# Shaping a nanobody against a bacterial HPr domain

Our target is a bacterial HPr domain-containing protein: MEIRQREMVIANRFGLHGRTSAILVETARKFEAEIKLVKDDMEADCKSILDVMSMACTKGTPVSIKASGPDAEEALAALAGLIAEGFGEQ

Our starting binder is a nanobody: QVQLQESGGGLVQPGGSLRLSCAASGFTSNTLYMSWVRQAPGEGREWVSSIGWNGGTKYYADSVKGRFTIARDNVKNTLYLLMDSLKSDDTAVYYCARLELLGPERSWGQGTQVTVSS

In silico complex, binder last:
Amino acid sequence: MEIRQREMVIANRFGLHGRTSAILVETARKFEAEIKLVKDDMEADCKSILDVMSMACTKGTPVSIKASGPDAEEALAALAGLIAEGFGEQ
Amino acid sequence: QVQLQESGGGLVQPGGSLRLSCAASGFTSNTLYMSWVRQAPGEGREWVSSIGWNGGTKYYADSVKGRFTIARDNVKNTLYLLMDSLKSDDTAVYYCARLELLGPERSWGQGTQVTVSS
Repeated sequence: MEIRQREMVIANRFGLHGRTSAILVETARKFEAEIKLVKDDMEADCKSILDVMSMACTKGTPVSIKASGPDAEEALAALAGLIAEGFGEQ
Repeated sequence: QVQLQESGGGLVQPGGSLRLSCAASGFTSNTLYMSWVRQAPGEGREWVSSIGWNGGTKYYADSVKGRFTIARDNVKNTLYLLMDSLKSDDTAVYYCARLELLGPERSWGQGTQVTVSS
């Protein structure tokens, strides 16, 4: 199983905070793949709310999403879509 | 509850084209993205393409990039997959899927069979 990766920029006004972190984590948990959010030298398990919130991603933060597993491509597309469209926030 | 119904599948020769449709009833504004996923006999599910809800951002699996086009019509609540240059490897049941903003689970359709055979 290959590692799939996309580089992105956090687009929503308030970045990853309680609600948007919960949405990201809930979405990630729908997939079998292991999914990591990468910022600078740090990785967060996208299925762990504590990990994701501790990344402190703000608007404009460059991040990368890595996924590996049987549904990694779908998982990556879903999470990249959430980030690109700002979690339904302006 | 949202219901999804795929259509447009069929038998086609290699190099041919098909348009798949996915009609959504009970459409809500909480949709985060919609996608196409396929499953060939004896294999796991393979993601094909996704389209985002607000910005219309489109994503494609490498295996279909340049050949398939995802589109949606929010007036008709319909998702499309335009498939060109079909290959035998594209033979599968194609499902559409919908992820809601506040829902814990994705909604799935029943699938439409695409068979590419000479």

The site is mostly helical. On the target, Ile23, Phe31 and Leu82 offer hydrophobic surface, while Ala77, Ala78 and Gly81 leave room for a side chain to lie close. The target's charged residues here include Arg4, Lys30, Glu73, Glu74 and Glu85.

We number each chain sequentially, without an antibody numbering scheme, and compare each variant with the baseline, the best design so far. All structures and effects on binding are computed estimates, untested by experiment.

## Variant 1

We begin with Tyr59Met, Leu99Ile, Gly103Ser and Glu105Asp, which together are predicted to be advantageous and form our new baseline. Met59 keeps the target's Ala77 and Ala80 but gives up Arg6 and Gly81, while Ile99 adds target Phe31 to its contact with Lys30. Elsewhere, binder Ser35 gains a hydrogen bond to target Glu74, and binder Asp62 loses both a salt bridge and a nearby like charge. We cannot credit any single mutation.

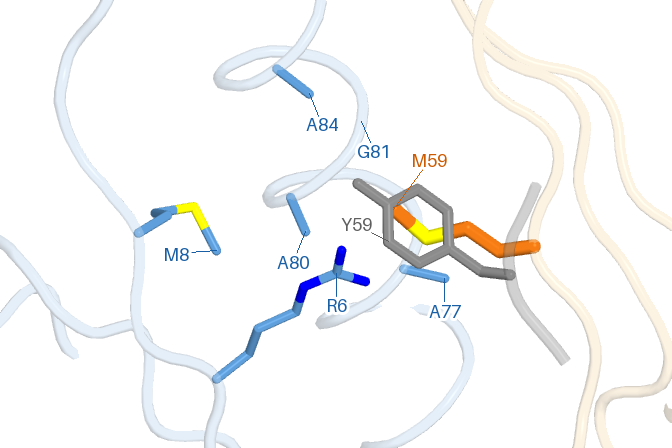
Tyr59Met, with the old side chain gray, the new one orange, and target residues including Arg6, Ala77, Ala80 and Gly81 blue. Dashes in these pictures mark polar contacts in a single prediction; only those that persist from model to model count as bonds in the text.

## Variant 2

With Tyr33Leu and Ser103Thr, predicted affinity rises, and we keep both. In CDR1, tyrosine rests against target Ala78; leucine reaches Gly81 as well, perhaps fitting this low stretch of helix more closely. Thr103 preserves the backbone hydrogen bond to target Lys30, though binder Ser35 loses its bond to target Glu74.

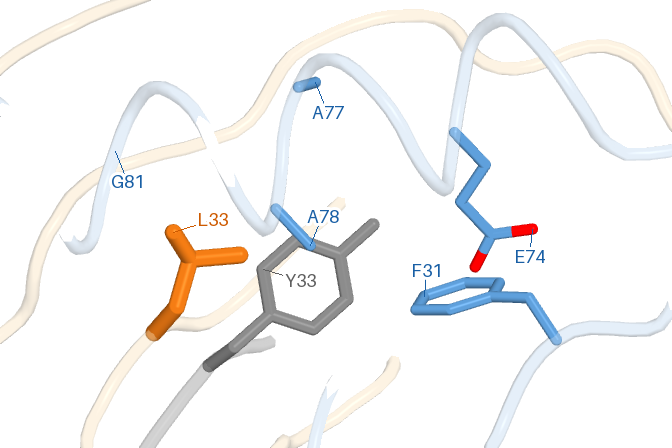
Tyr33Leu near target Ala77, Ala78 and Gly81.

## Variant 3

Next come Trp53Lys and Pro104Ser, a pair expected to hurt. Where tryptophan only grazes target Glu85, Lys53 makes a backbone hydrogen bond to it, but the binder's Gly55, Gly56 and Thr57 all lose theirs. Backbone amides can cradle a carboxylate, so disturbing this CDR2 arrangement may be the cost. Position 104 stays marginal to the interface.

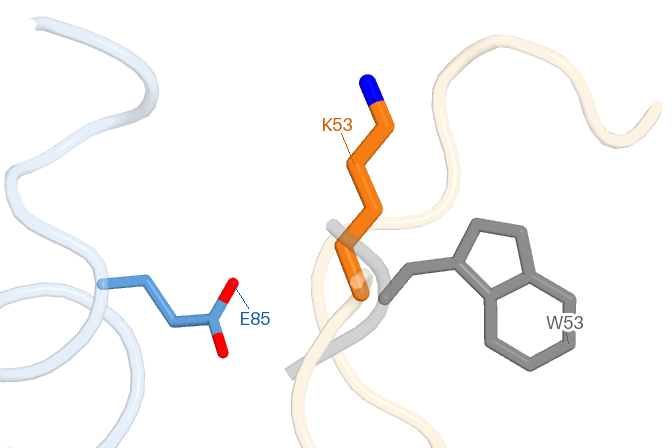
Trp53Lys beside target Glu85.

## Variant 4

Leu32Met, on its own, is disfavored by the calculation. Both side chains sit against target Leu82, yet binder Gly55 and Gly56 lose their backbone bonds to target Glu85. The longer, more flexible methionine in CDR1 may unsettle the neighboring loop.

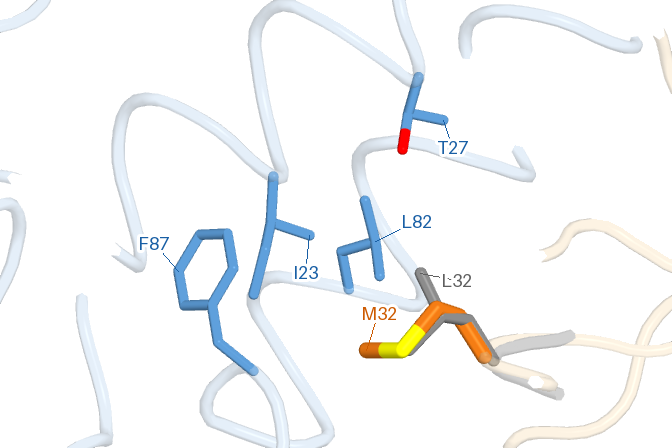
Leu32Met among target Ile23, Thr27, Leu82 and Phe87.

## Variant 5

Gly52Met is expected to enhance affinity, and it joins the baseline. Glycine at this CDR2 position hardly reaches target Glu85, whereas methionine lies across Gly81, Leu82 and Glu85. The likely benefit is that a hydrophobic side chain fills empty space against the helix. Binder Ser35 also recovers its hydrogen bond to target Glu74, while binder Gly55 loses its bond to target Glu85.

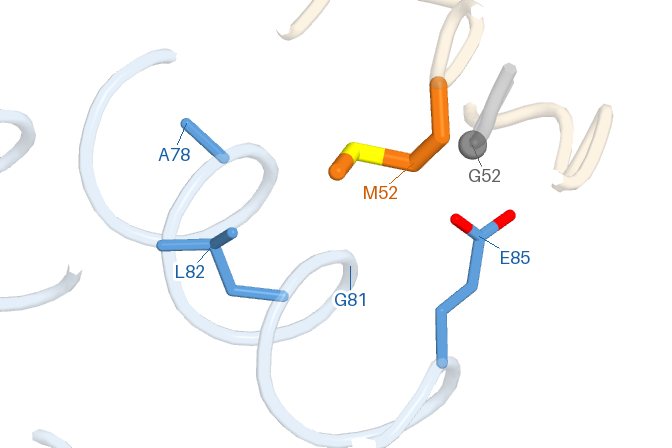
Gly52Met with target Ala78, Gly81, Leu82 and Glu85.

## Variant 6

Thr103Ser is predicted to be tolerated, with essentially no change, so the baseline keeps threonine. Either residue bonds to target Lys30 through its backbone, which may explain why the methyl group matters little. Binder Glu100 loses its own bond to that lysine at no evident cost.

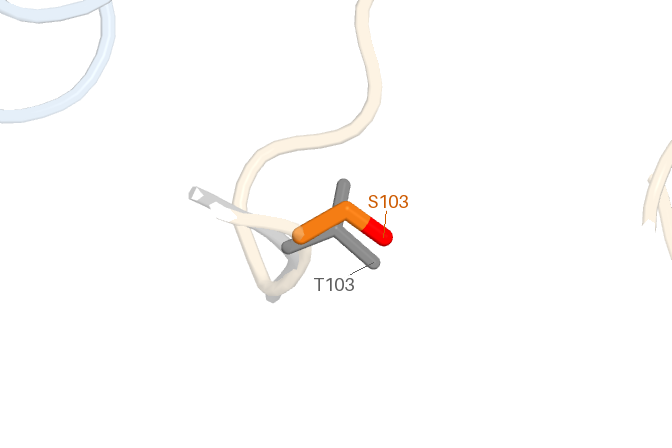
Thr103Ser, with no target residue near enough to be drawn.

## Variant 7

Now take Ile99Gly, which is predicted to be severely damaging. In the baseline, this CDR3 isoleucine leans on the target's Lys30 and Phe31. The variant cannot be placed reliably, so we have no new contacts to read. Glycine removes the hydrophobic side chain and loosens the backbone, and either could matter.

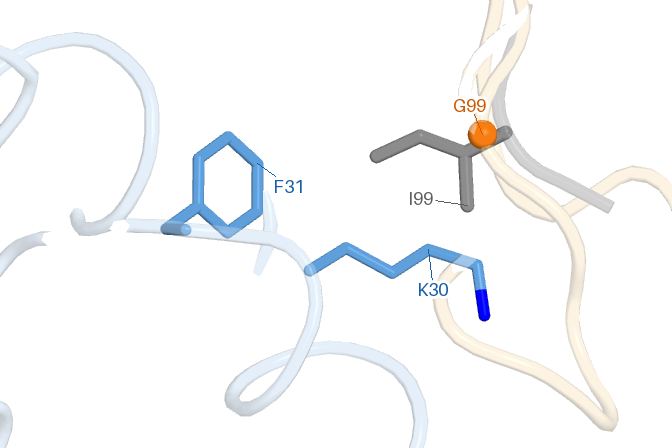
Ile99Gly, superimposed on the baseline pose, near target Lys30 and Phe31.

## Variant 8

When we combine Leu32Ile, Ser35Pro, Gly55Ile and Thr57Ile, predicted affinity falls sharply. The binder shifts, Ile32 leaves target Leu82, and Pro35 loses serine's hydrogen bond to target Glu74. Ile55 and Ile57 press against target Glu85, but the hydrogen bonds from binder positions 56 and 57 disappear. Covering a carboxylate with hydrocarbon while removing its polar partners is probably costly, though we cannot separate these effects.

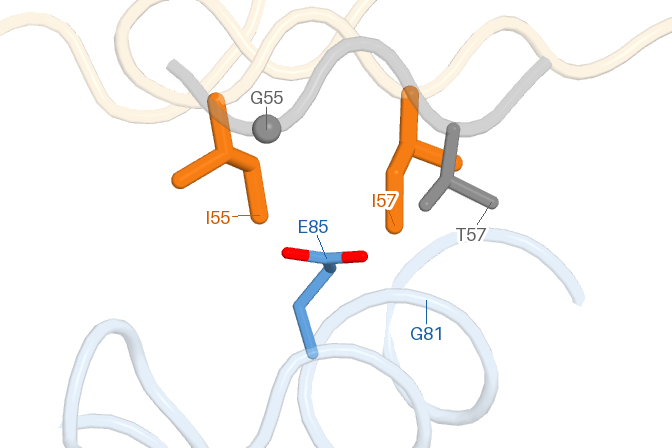
Thr57Ile and Gly55Ile beside target Gly81 and Glu85.

## Variant 9

Thr31Val, Met52Gly, Met59Tyr and Glu100Asp are strongly disfavored as a set. Gly52 gives up methionine's packing on the helix, and binder Gly56 and Thr57 lose their backbone bonds to target Glu85. Tyr59 adds contact with target Arg6 and a hydrogen bond to the Gly81 backbone, apparently too little to compensate. Binder position 31 has no lasting contact in either form.

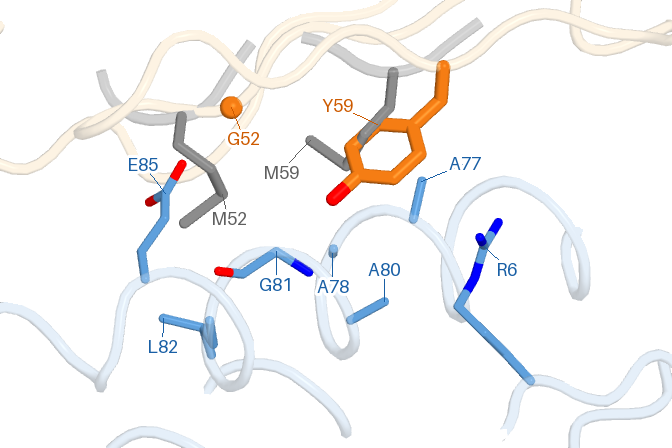
Met59Tyr and Met52Gly with target Arg6, Ala77, Gly81, Leu82 and Glu85.

## Variant 10

Leu33Thr is expected to reduce affinity. Leucine sits against target Ala78, which the shorter, more polar threonine scarcely reaches. This single mutation suggests that position 33 benefits from nonpolar reach.

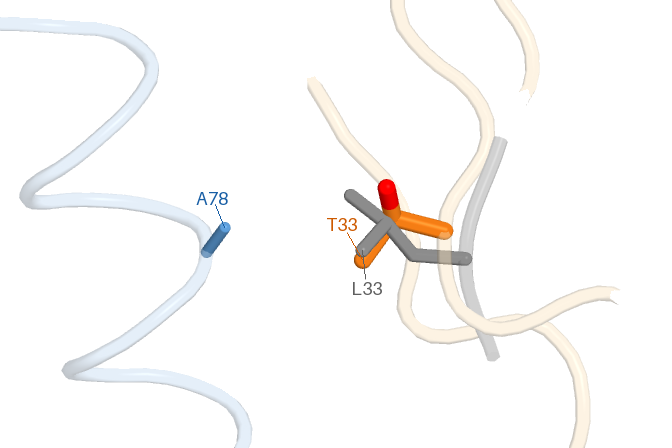
Leu33Thr opposite target Ala78.

## Variant 11

Here we have Leu33Glu, Ser35Asp, Gly55Leu and Gly56His, together predicted to be highly damaging. The baseline uses Leu33, Ser35 and Gly56 to contact target Ala78, Glu74 and Glu85, respectively; the variant yields no trustworthy binding geometry. Adding carboxylates near an acidic surface could cause repulsion, and replacing the glycines could strain CDR2.

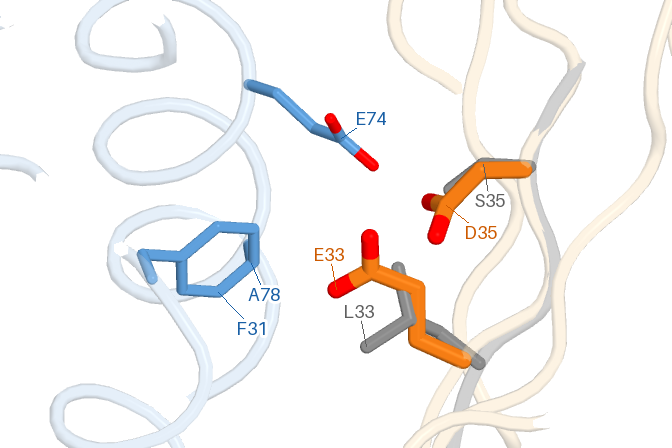
Leu33Glu and Ser35Asp, overlaid on the baseline pose, with target Phe31, Glu74 and Ala78.

## Variant 12

Gly56Tyr with Met59Ile is expected to hurt. Tyr56 retains the backbone hydrogen bond to target Glu85, and Ile59 touches target Ala77 just as methionine does. The contacts do not explain this result.

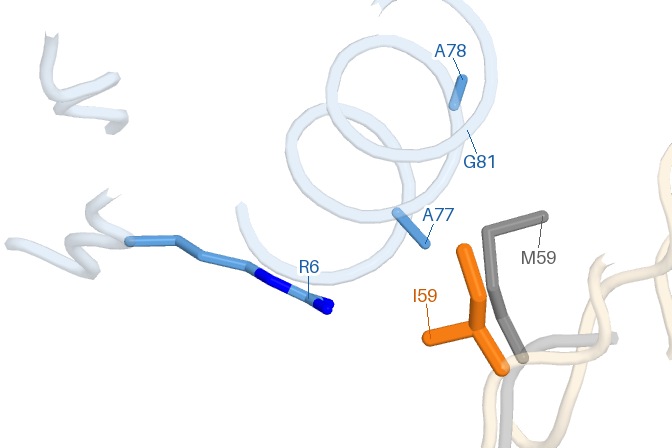
Met59Ile near target Arg6, Ala77, Ala78 and Gly81.

## Variant 13

With Glu100Asp and Leu101His in CDR3, predicted affinity falls. Asp100 keeps the backbone bond to target Lys30. Leu101, however, rests on target Ile23, while histidine only brushes Ile23 and Glu26. Losing that hydrophobic pairing is a plausible cause, although neither mutation is tested alone.

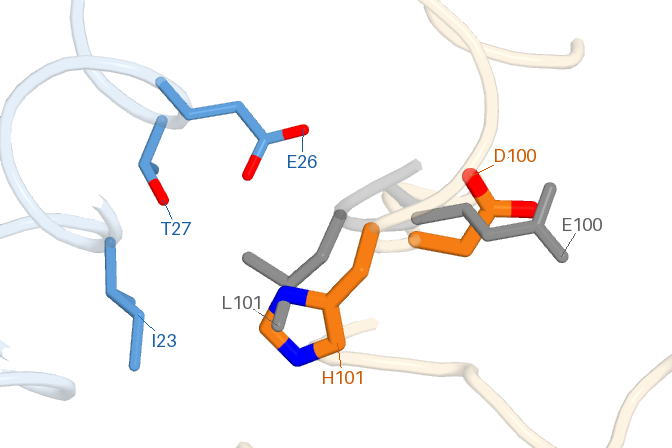
Leu101His and Glu100Asp with target Ile23, Glu26 and Thr27.

## Variant 14

Met52Phe and Ile99Leu are expected to help, and both enter the baseline. Phe52 holds the target's Gly81, Leu82 and Glu85 and adds Ala78; a flat ring may suit the surface these small residues leave open. Leu99 keeps isoleucine's contacts with target Lys30 and Phe31. Binder Asp62 and Leu101 gain contacts with target Glu73 and Glu26, respectively, while binder Ser35 loses its hydrogen bond. The credit belongs to the pair.

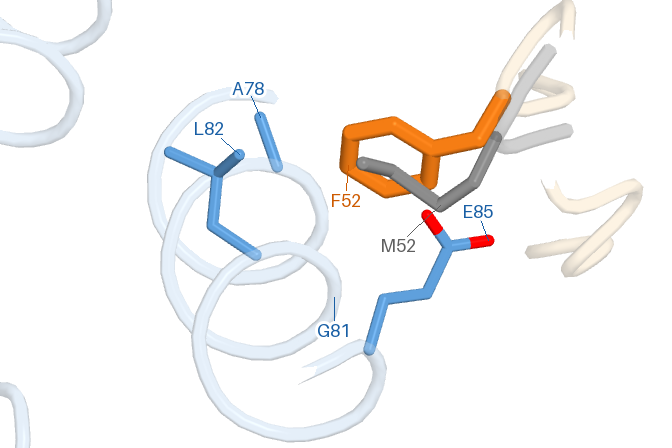
Met52Phe against target Ala78, Gly81, Leu82 and Glu85.

## Variant 15

Pair Met59Tyr with Leu99Ile, and the calculation disfavors the result. Tyr59 extends from target Ala77 to Ala80 and Gly81, bonding to the latter's backbone. Meanwhile Ile99 loses target Phe31, and binder Leu101 loses target Glu26, although neighboring Leu102 gains packing. The CDR3 losses may outweigh the gains, but the contacts leave this unsettled.

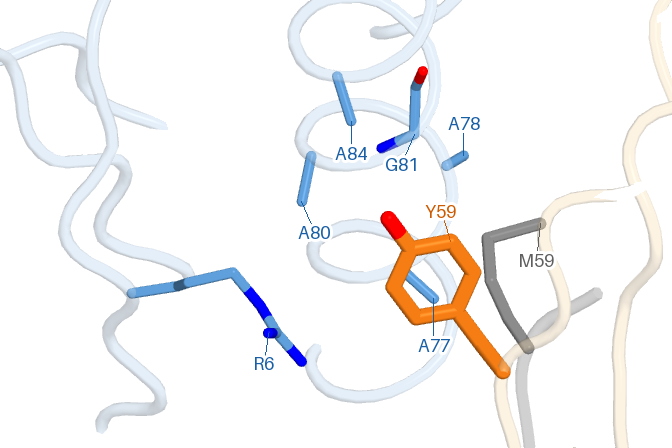
Met59Tyr beside target Arg6, Ala77, Ala80 and Gly81.

## Variant 16

Ser35Lys, Phe52Val, Gly55Leu and Leu99Ile are expected to reduce affinity greatly. Val52 retains only a glancing contact with target Leu82, Leu55 merely skims the surface, and Ile99 misses target Phe31. Lys35 forms a salt bridge with target Glu74, but binder Arg106 loses its own. We seem to trade one ion pair for another while surrendering packing.

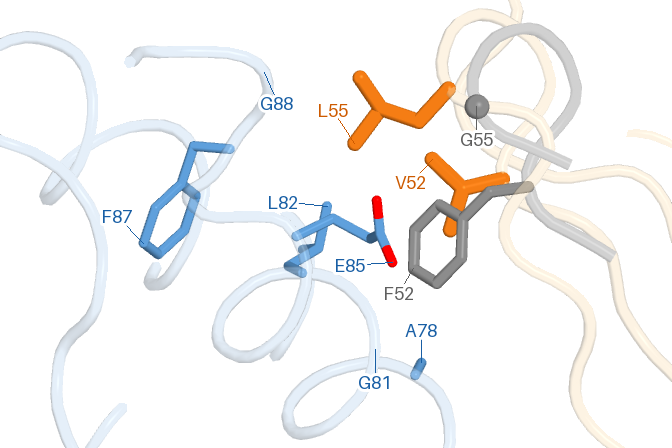
Phe52Val and Gly55Leu near target Ala78, Gly81, Leu82, Glu85 and Phe87.

## What this target wants

Our best design is variant 14: QVQLQESGGGLVQPGGSLRLSCAASGFTSNTLLMSWVRQAPGEGREWVSSIFWNGGTKMYADSVKGRFTIARDNVKNTLYLLMDSLKSDDTAVYYCARLELLTPDRSWGQGTQVTVSS

It differs from the start by Tyr33Leu, Gly52Phe, Tyr59Met, Gly103Thr and Glu105Asp, with position 99 back at leucine. The calculation strongly favors it over the start and models its interface with confidence.

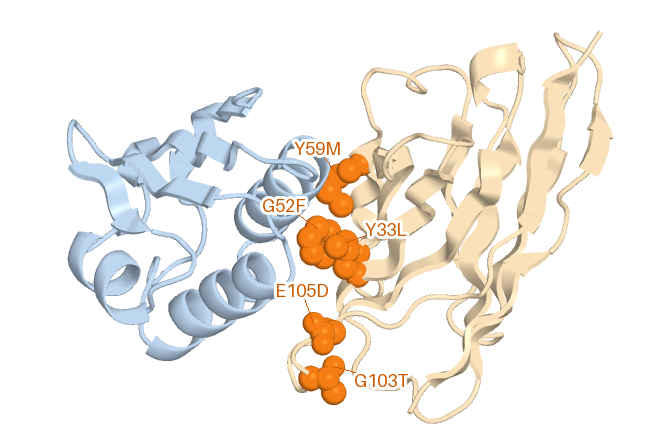
The final complex, with the target pale blue, the binder pale orange, and side chains that differ from the start as orange spheres.

The predictions favor hydrophobic cover along the target's helices. Binder position 52 does best with a large nonpolar side chain over target Ala78, Gly81 and Leu82. Position 99 calls for leucine or isoleucine against target Lys30 and Phe31. Leucine is also preferred at binder positions 32, 33 and 101, and methionine at 59, although the evidence for 59 and 101 comes only from combined mutations. The binder's framework Trp47, never varied, lies against target Glu73, Glu74 and Ala77.

Around that packing, the favored design gives the target's charges polar partners. Binder Thr57 hydrogen-bonds to target Glu85, and the backbone of binder Thr103 meets target Lys30, a job serine does about equally well. The binder's Asp62 and Arg106 form salt bridges with the target's Arg4 and Glu74.

The predictions argue against shrinking binder positions 33, 52 or 99, and, less directly, against placing acids near target Glu74 or crowding the CDR2 glycines at 55 and 56. They favor filling the space beside the helix while keeping hydrogen-bond partners around target Glu85.